Substitutions in a nanobody against a DUF1488 domain-containing protein

Target, a DUF1488 domain-containing protein from Pseudomonadota: MIDFPNHSRSYDQTRRAVRFWGHDSAIEASFFISEDALRRIQPNSRADESGFLNAFDRNRDLICAAAARIYVRGSRGSYDLVAANF

Starting nanobody (VHH): DVQLVESGGGLVQPGGSLRLSCVASGFIVGYFNIGWVRQAPGKGLEWVSDIRFSGKIYYADSVKGRFAISRDNAKNTLYLQMNRLKPEDTAVYYCARHSNGQPPGTVDDINIAGQGTQVTVSS

Predicted starting complex, target first:
């Protein structure tokens, strides 16, 4: 079962997404949640780095639940959460 | 884009029942914290009930035992069954989606709400 004990996150300007990490025993997986997904989750947030990080931080539990839904052990090291996942 | 549309309000006598519906579009209702708030004439918003994305359900003390919240994920619809209605329940009822995992009982984290549906409880 994947878990999200690491509360770190960062904005990735090239991907236009917020990156965060999950852990499944010894396996670490990266997750990227897109700006469009963050806008669906929190309409009216600022459309800049600080706004997207704030939207992530305010909705972390919901976003981590979405990441757990798409995670497949051993499948990939990196996952994308898009608007359609919400 | 994201939208909530309430229906099912009306005029009912004290002791009566109504069922409110809230159809969601642009997001999956079961993945969010969603519920009902109401606004009585001349008053601010009052929290009524939430169903959390985990499935956990909460009610304001004033409606416990009389109101029942539910959702139908296949129809992307939220419901509020209101029984034993009192004149004090008269209000515009709004379906509301919350933006974070804060404890229930607040209206501070609403990020989308519908246009509302009027419920009037009067003899």
């Amino acid at each position: 079962m994947i878990d999200f004990p690491n509360h770190s996150r960062s904005y990735d300007q090239t991907r236009r997404a917020v990156r965060f990490w999950g852990h499944d025993s010894a396996i670490e997986a990266s997750f990227f949640i897109s700006e469009d997904a963050l806008r669906r989750i929190q309409p009216n947030s600022r459309a800049d780095e600080s706004g997207f990080l704030n939207a992530f931080d305010r909705n972390r539990d919901l976003i981590c639940a979405a990441a757990a839904r798409i995670y497949v052990r051993g499948s990939r090291g990196s996952y994308d959460l898009v608007a359609a996942n919400f | 884009d994201v939208q909530l549309v309430e229906s099912g309000g009306g005029l009912v006598q004290p002791g009566g029942s109504l069922r409110l519906s809230c159809v969601a579009s642009g997001f999956i209702v079961g993945y969010f914290n969603i519920g009902w708030v109401r606004q009585a004439p001349g008053k601010g918003l009052e929290w009524v009930s939430d169903i959390r994305f985990s499935g956990k359900i909460y009610y304001a003390d004033s409606v416990k035992g009389r109101f029942a919240i539910s959702r139908d994920n296949a129809k992307n619809t939220l419901y509020l069954q209101m029984n034993r209605l009192k004149p004090e329940d008269t209000a515009v009822y709004y379906c509301a989606r919350h933006s974070n995992g804060q404890p229930p009982g607040t209206v501070d984290d609403i990020n989308i709400a519908g246009q509302g549906t009027q419920v009037t409880v009067s003899s």

The site comprised target residues Arg40 to Asn44, a helical stretch from Arg58 to Arg69, and the terminal Ala84 to Phe86. Binder Phe32 lay against target Ile41, Leu62 and Phe86, and binder Phe53 against target Asp61, Leu62 and Ala65. Binder Gly26, Phe27, Arg97 and Asn111 engaged target Arg40 or Ile41, while binder Ile28 and Tyr31 met target Phe86. Numbering is sequential along each chain. All structures and binding effects were computed rather than measured.

1. The Y31I/G105S variant was predicted to bind less strongly than the start, which remained the running best. Binder Tyr31 had rested on target Arg69 and Phe86, whereas Gly105 had no stable contact. The variant could not be placed reliably, leaving the cause unresolved.

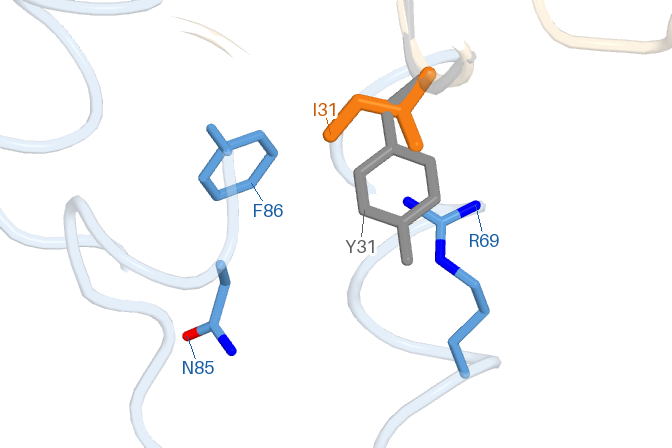
Y31I beside target Arg69, Asn85 and Phe86, with the old side chain gray, the new one orange and target residues blue. Each close-up shows one of several predicted models, with close polar atoms joined by dashes; the text goes by what most predictions agree on, which may be fewer bonds.

2. Y31I with N100D was evaluated, and the prediction was strongly favorable. Binder Asn100 had only grazed target Arg58 and Asn59, but Asp100 hydrogen-bonded to the target backbone from Arg58 through Leu62. A carboxylate suits the exposed amides at the start of a helix, which may have outweighed repulsion from target Asp61. Binder Ile31 touched only target Phe86. Both substitutions were carried forward.

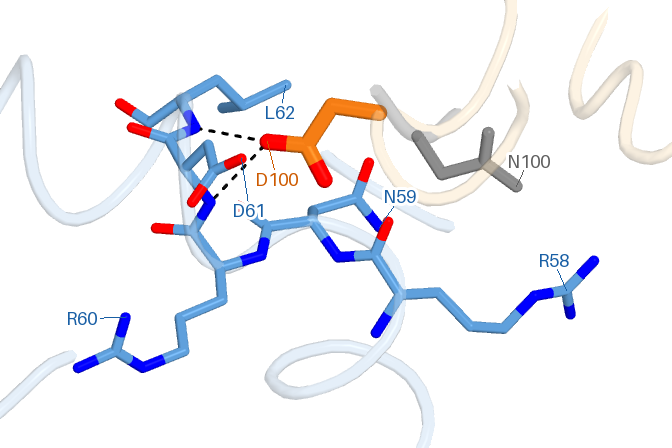
N100D beside target Arg58 through Leu62.

3. For F27V with I31L, predicted affinity fell sharply. Binder Val27 still met target Arg40, while Leu31 exchanged target Phe86 for Arg69. Binder Phe32 lost target Leu62, and binder Arg97 lost its bond to the target Ile41 backbone, suggesting poorer seating despite new contacts with target Gln42 and Pro43.

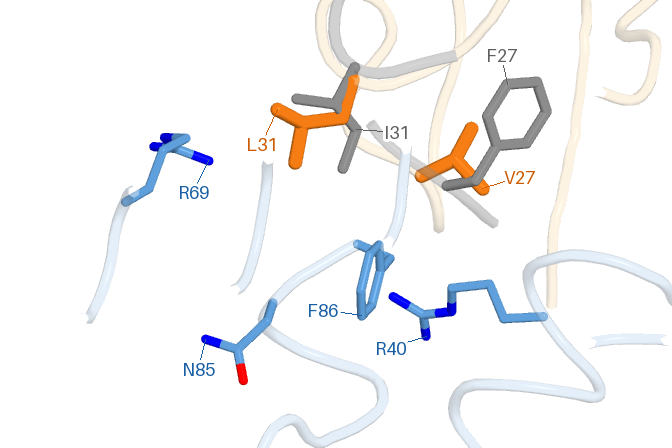
I31L and F27V with target Arg40, Arg69, Asn85 and Phe86.

4. The computed outcome of I28N with D109S was a loss of binding. Binder Asn28 kept the contacts with target Phe86 and added a hydrogen bond. However, neutral Ser109 gave up a salt bridge to target Arg58, and binder Ser99 lost its bond to target Gln42; these losses may have dominated.

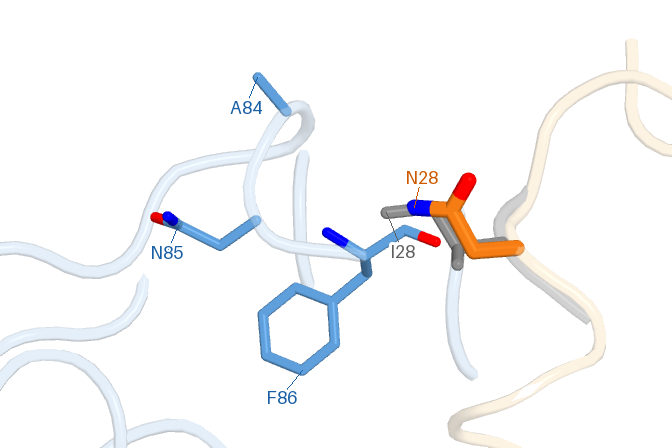
I28N beside target Ala84, Asn85 and Phe86.

5. The V29L/Q102N variant was predicted to bind more strongly and became the running best. Neither position contacted the target consistently, before or after, so the effect was presumably indirect. Binder Ile31 gained packing against target Arg69, and Ile112 against target Pro43, while Asp100 lost its bond to the target Arg60 backbone.

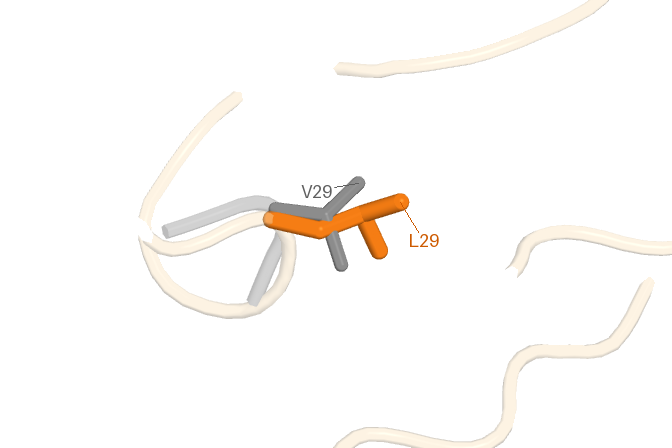
V29L, with no target residue close enough to be drawn.

6. D100L with N111K received a strongly unfavorable prediction, and no dependable binding arrangement emerged. Binder Asp100 had bonded to the backbone of target Asp61 and Leu62, and Asn111 to that of target Ile41. Leucine's side chain cannot hydrogen-bond and lysine is longer than asparagine, so either attachment may have failed.

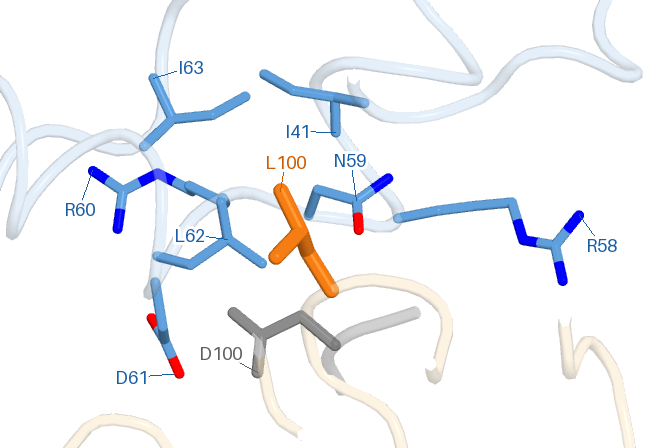
D100L laid onto the earlier design's pose, near target Ile41 and Arg58 through Ile63.

7. With D100N and N111Q, modelled affinity dropped steeply, and the binder's placement was uncertain. Both changes were conservative, removing a charge at binder position 100 and adding a methylene at 111. Polarity alone therefore seemed insufficient at one or both positions.

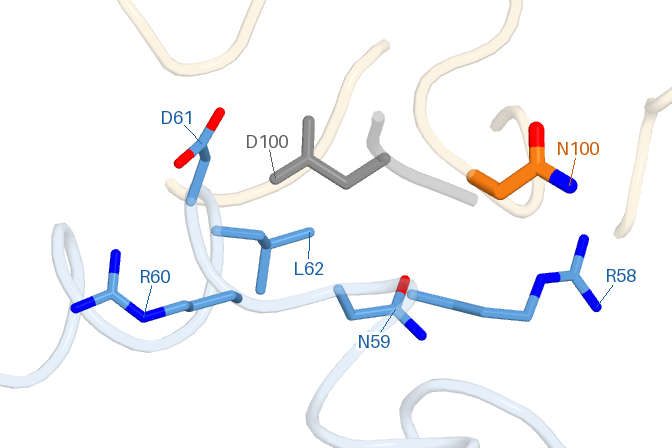
D100N beside target Arg58 through Leu62.

8. The outcome of F27I with F53H was a large predicted loss of binding. Binder Ile27 stayed on target Arg40, but the smaller, more polar His53 lost target Ala65. As in the F27V variant, binder Phe32 parted from target Leu62 and binder Arg97 from target Ile41, suggesting that a β-branched residue at 27 might unsettle the interface.

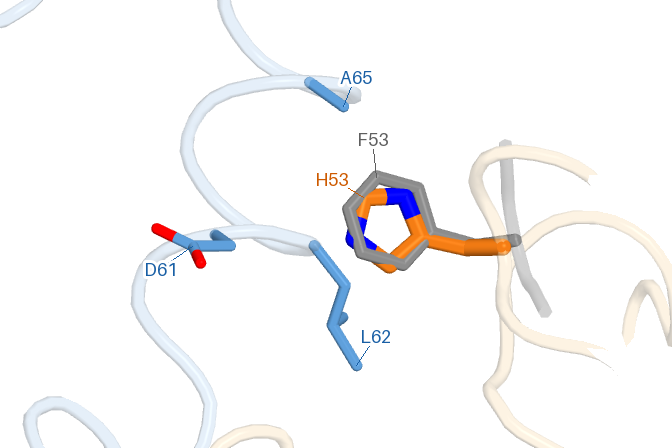
F53H beside target Asp61, Leu62 and Ala65.

9. The D100E/D108W variant was expected to bind far less strongly. Binder Glu100 reproduced the aspartate's contacts, Trp108 lost only a marginal contact with target Arg58, and binder Asp109 gained a salt bridge to that arginine. The contacts did not explain the decline.

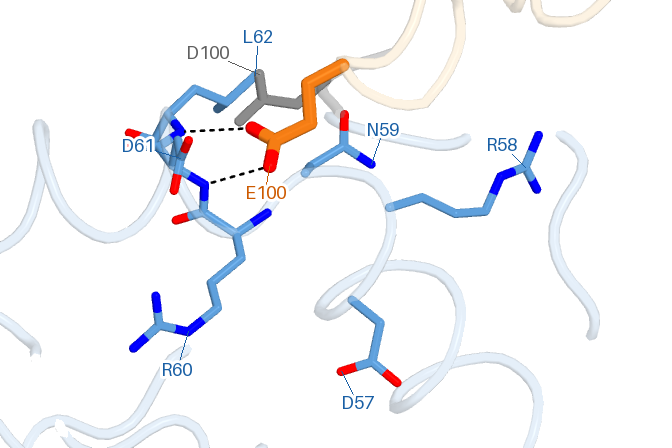
D100E beside target Asp57 through Leu62.

10. For I31L with N111D, the prediction was markedly unfavorable, with no reliable model of the complex. Binder Ile31 had contacted target Arg69 and Phe86. Aspartate at binder position 111 lacks asparagine's donor group, which may have broken the bond to the target Ile41 backbone, although Leu31 could also have contributed.

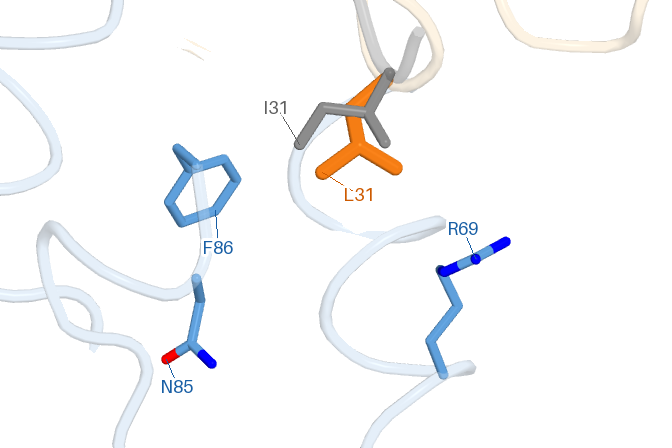
I31L beside target Arg69, Asn85 and Phe86.

11. F27H with D108E lowered predicted affinity. Binder His27 still lay against target Arg40, and Glu108, like the aspartate, merely brushed target Arg58. Binder Ile112 lost target Pro43. That loss, or poorer packing by histidine, may have outweighed polar contacts gained with target Arg58 and Arg60.

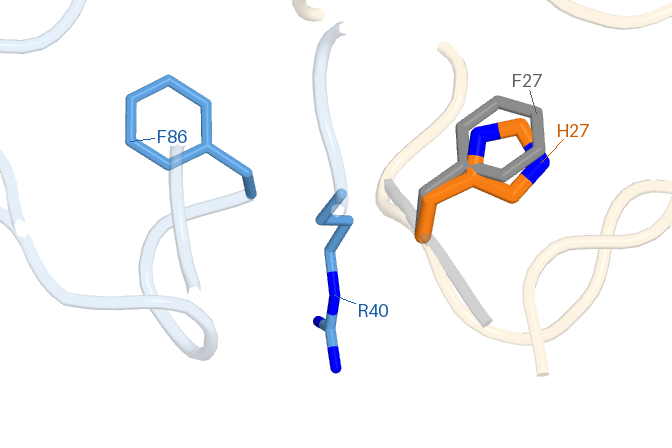
F27H beside target Arg40 and Phe86.

12. The modelled result of I31N with D100G was a loss of binding. Binder Asn31 traded packing for hydrogen bonds to target Arg69 and the Asn85 backbone. Binder Gly100 bonded to target Arg58 and Asn59 through its main chain, but no longer to Asp61 and Leu62. The new bonds apparently did not compensate.

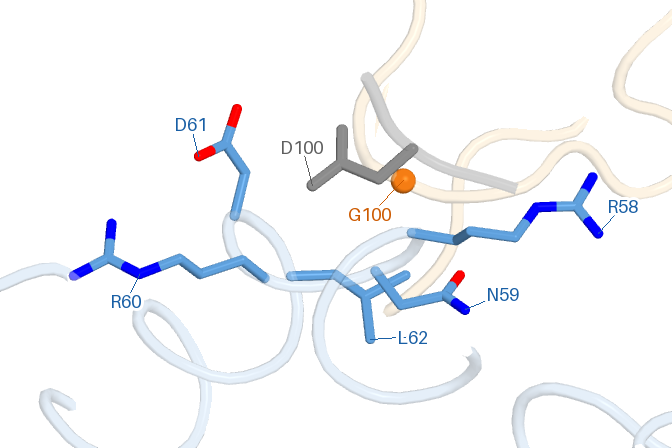
D100G beside target Arg58 through Leu62.

13. The I31Y/I112L variant was predicted to bind more strongly and replaced variant 5 as the running best. The restored binder Tyr31 lay against target Arg69 and Asn85 instead of Arg69 and Phe86, while Leu112 gave up contact with target Pro43. An aromatic ring can pack well along arginine, but the two contributions were not separated.

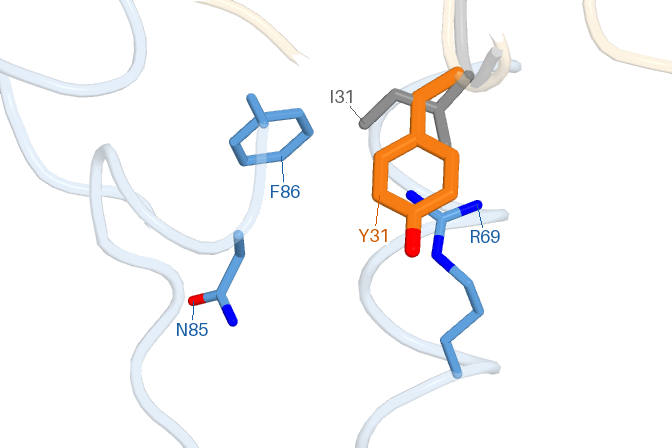
I31Y beside target Arg69, Asn85 and Phe86.

14. I28W with F32V was assessed, and the computed effect was strongly unfavorable, with no trustworthy placement. Binder Ile28 and Phe32 had both touched target Phe86, and Phe32 had also reached target Ile41 and Leu62. Tryptophan may have crowded this hydrophobic patch, or valine underfilled it.

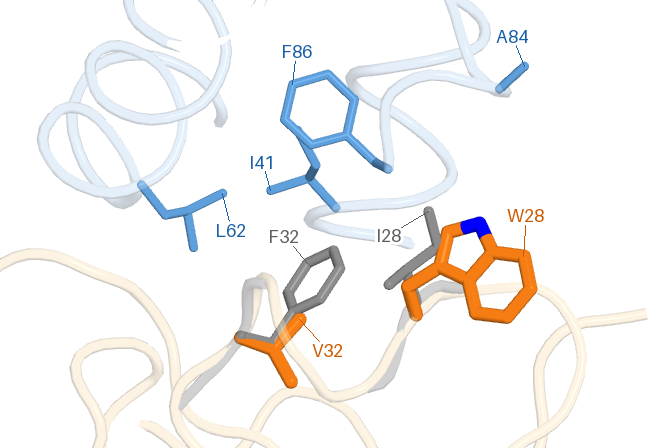
F32V and I28W laid onto the earlier design's pose, near target Ile41, Leu62, Ala84 and Phe86.

15. With F32T and G101A, predicted affinity was far lower, and the complex was poorly defined. Small, polar threonine probably could not cover target Ile41, Leu62 and Phe86. Binder Gly101 had scarcely met target Arg58, but alanine may have restricted the loop carrying Asp100.

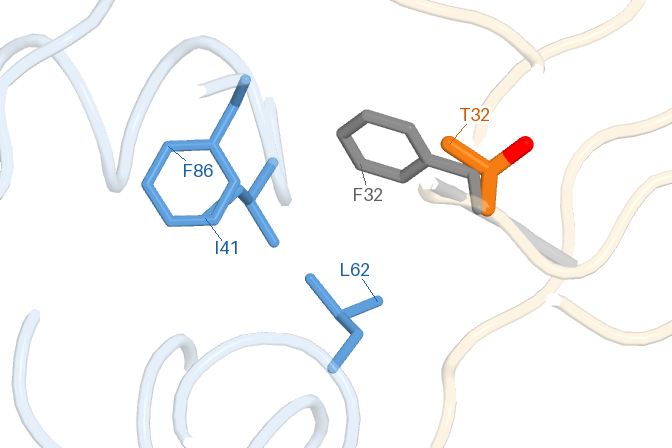
F32T laid onto the earlier design's pose, near target Ile41, Leu62 and Phe86.

16. The outcome of Y31W with N111V was a large computed loss of binding. Binder Trp31 kept target Arg69 but lost Asn85. Nonpolar Val111 leaned on target Gln42 instead of bonding to the Ile41 backbone, and binder Ser99 lost its bond to that glutamine. The added packing was apparently a poor replacement.

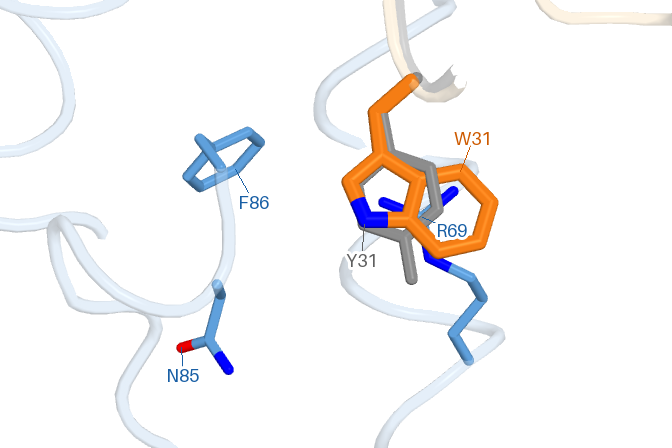
Y31W beside target Arg69, Asn85 and Phe86.

17. The S99W/I110M variant was predicted to bind much less strongly and could not be positioned with confidence. Binder Ser99 had hydrogen-bonded to target Gln42, whereas Ile110 only skimmed target Asn44. Replacing the small hydroxyl group with an indole plausibly removed that bond and introduced crowding.

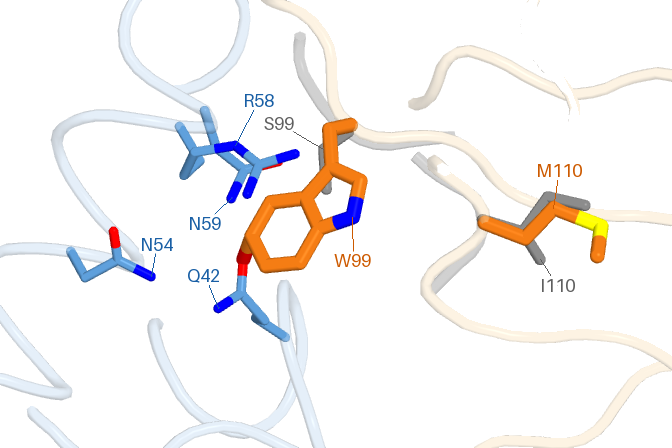
S99W and I110M with target Gln42, Asn54, Arg58 and Asn59.

Variant 13 was the best overall, differing from the start by V29L, N100D, Q102N and I112L. It was predicted to bind far better than the start, with a confidently modelled interface.

Final sequence: DVQLVESGGGLVQPGGSLRLSCVASGFILGYFNIGWVRQAPGKGLEWVSDIRFSGKIYYADSVKGRFAISRDNAKNTLYLQMNRLKPEDTAVYYCARHSDGNPPGTVDDINLAGQGTQVTVSS

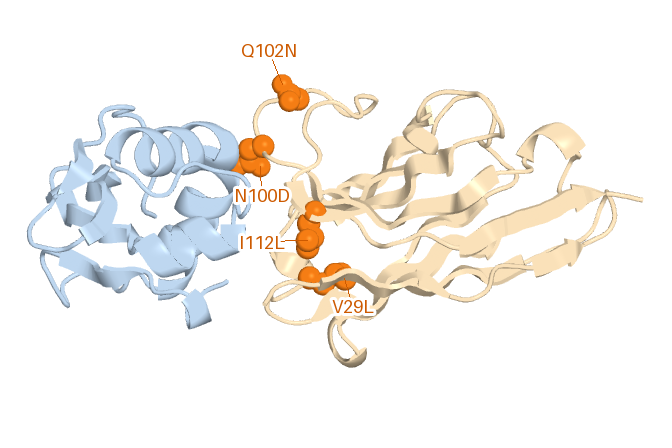
The whole final complex, with the target pale blue, the binder pale orange and side chains that differ from the start as orange spheres.

Because substitutions were paired, preferences at single positions remained inferences. The predictions favored short polar side chains facing the target backbone: binder Asp100 at target Arg58 to Leu62, and binder Asn111 at target Ile41. Binder Arg97 supported these by bonding to the backbone of target Arg40 and Ile41, as did a small Ser99 bonded to target Gln42.

For packing, the predictions favored binder Phe32 on target Ile41, Leu62 and Phe86, Phe27 on target Arg40, Phe53 on the target helix around Ala65, and Ile28 on target Phe86. Binder position 31 suited tyrosine against target Arg69 and tolerated isoleucine. The predictions argued against shrinking the three phenylalanines, placing tryptophan at binder positions 28, 31, 99 or 108, and changing the length or charge of Asp100 or Asn111. An added salt bridge to target Arg58 did not rescue variants that departed from this pattern.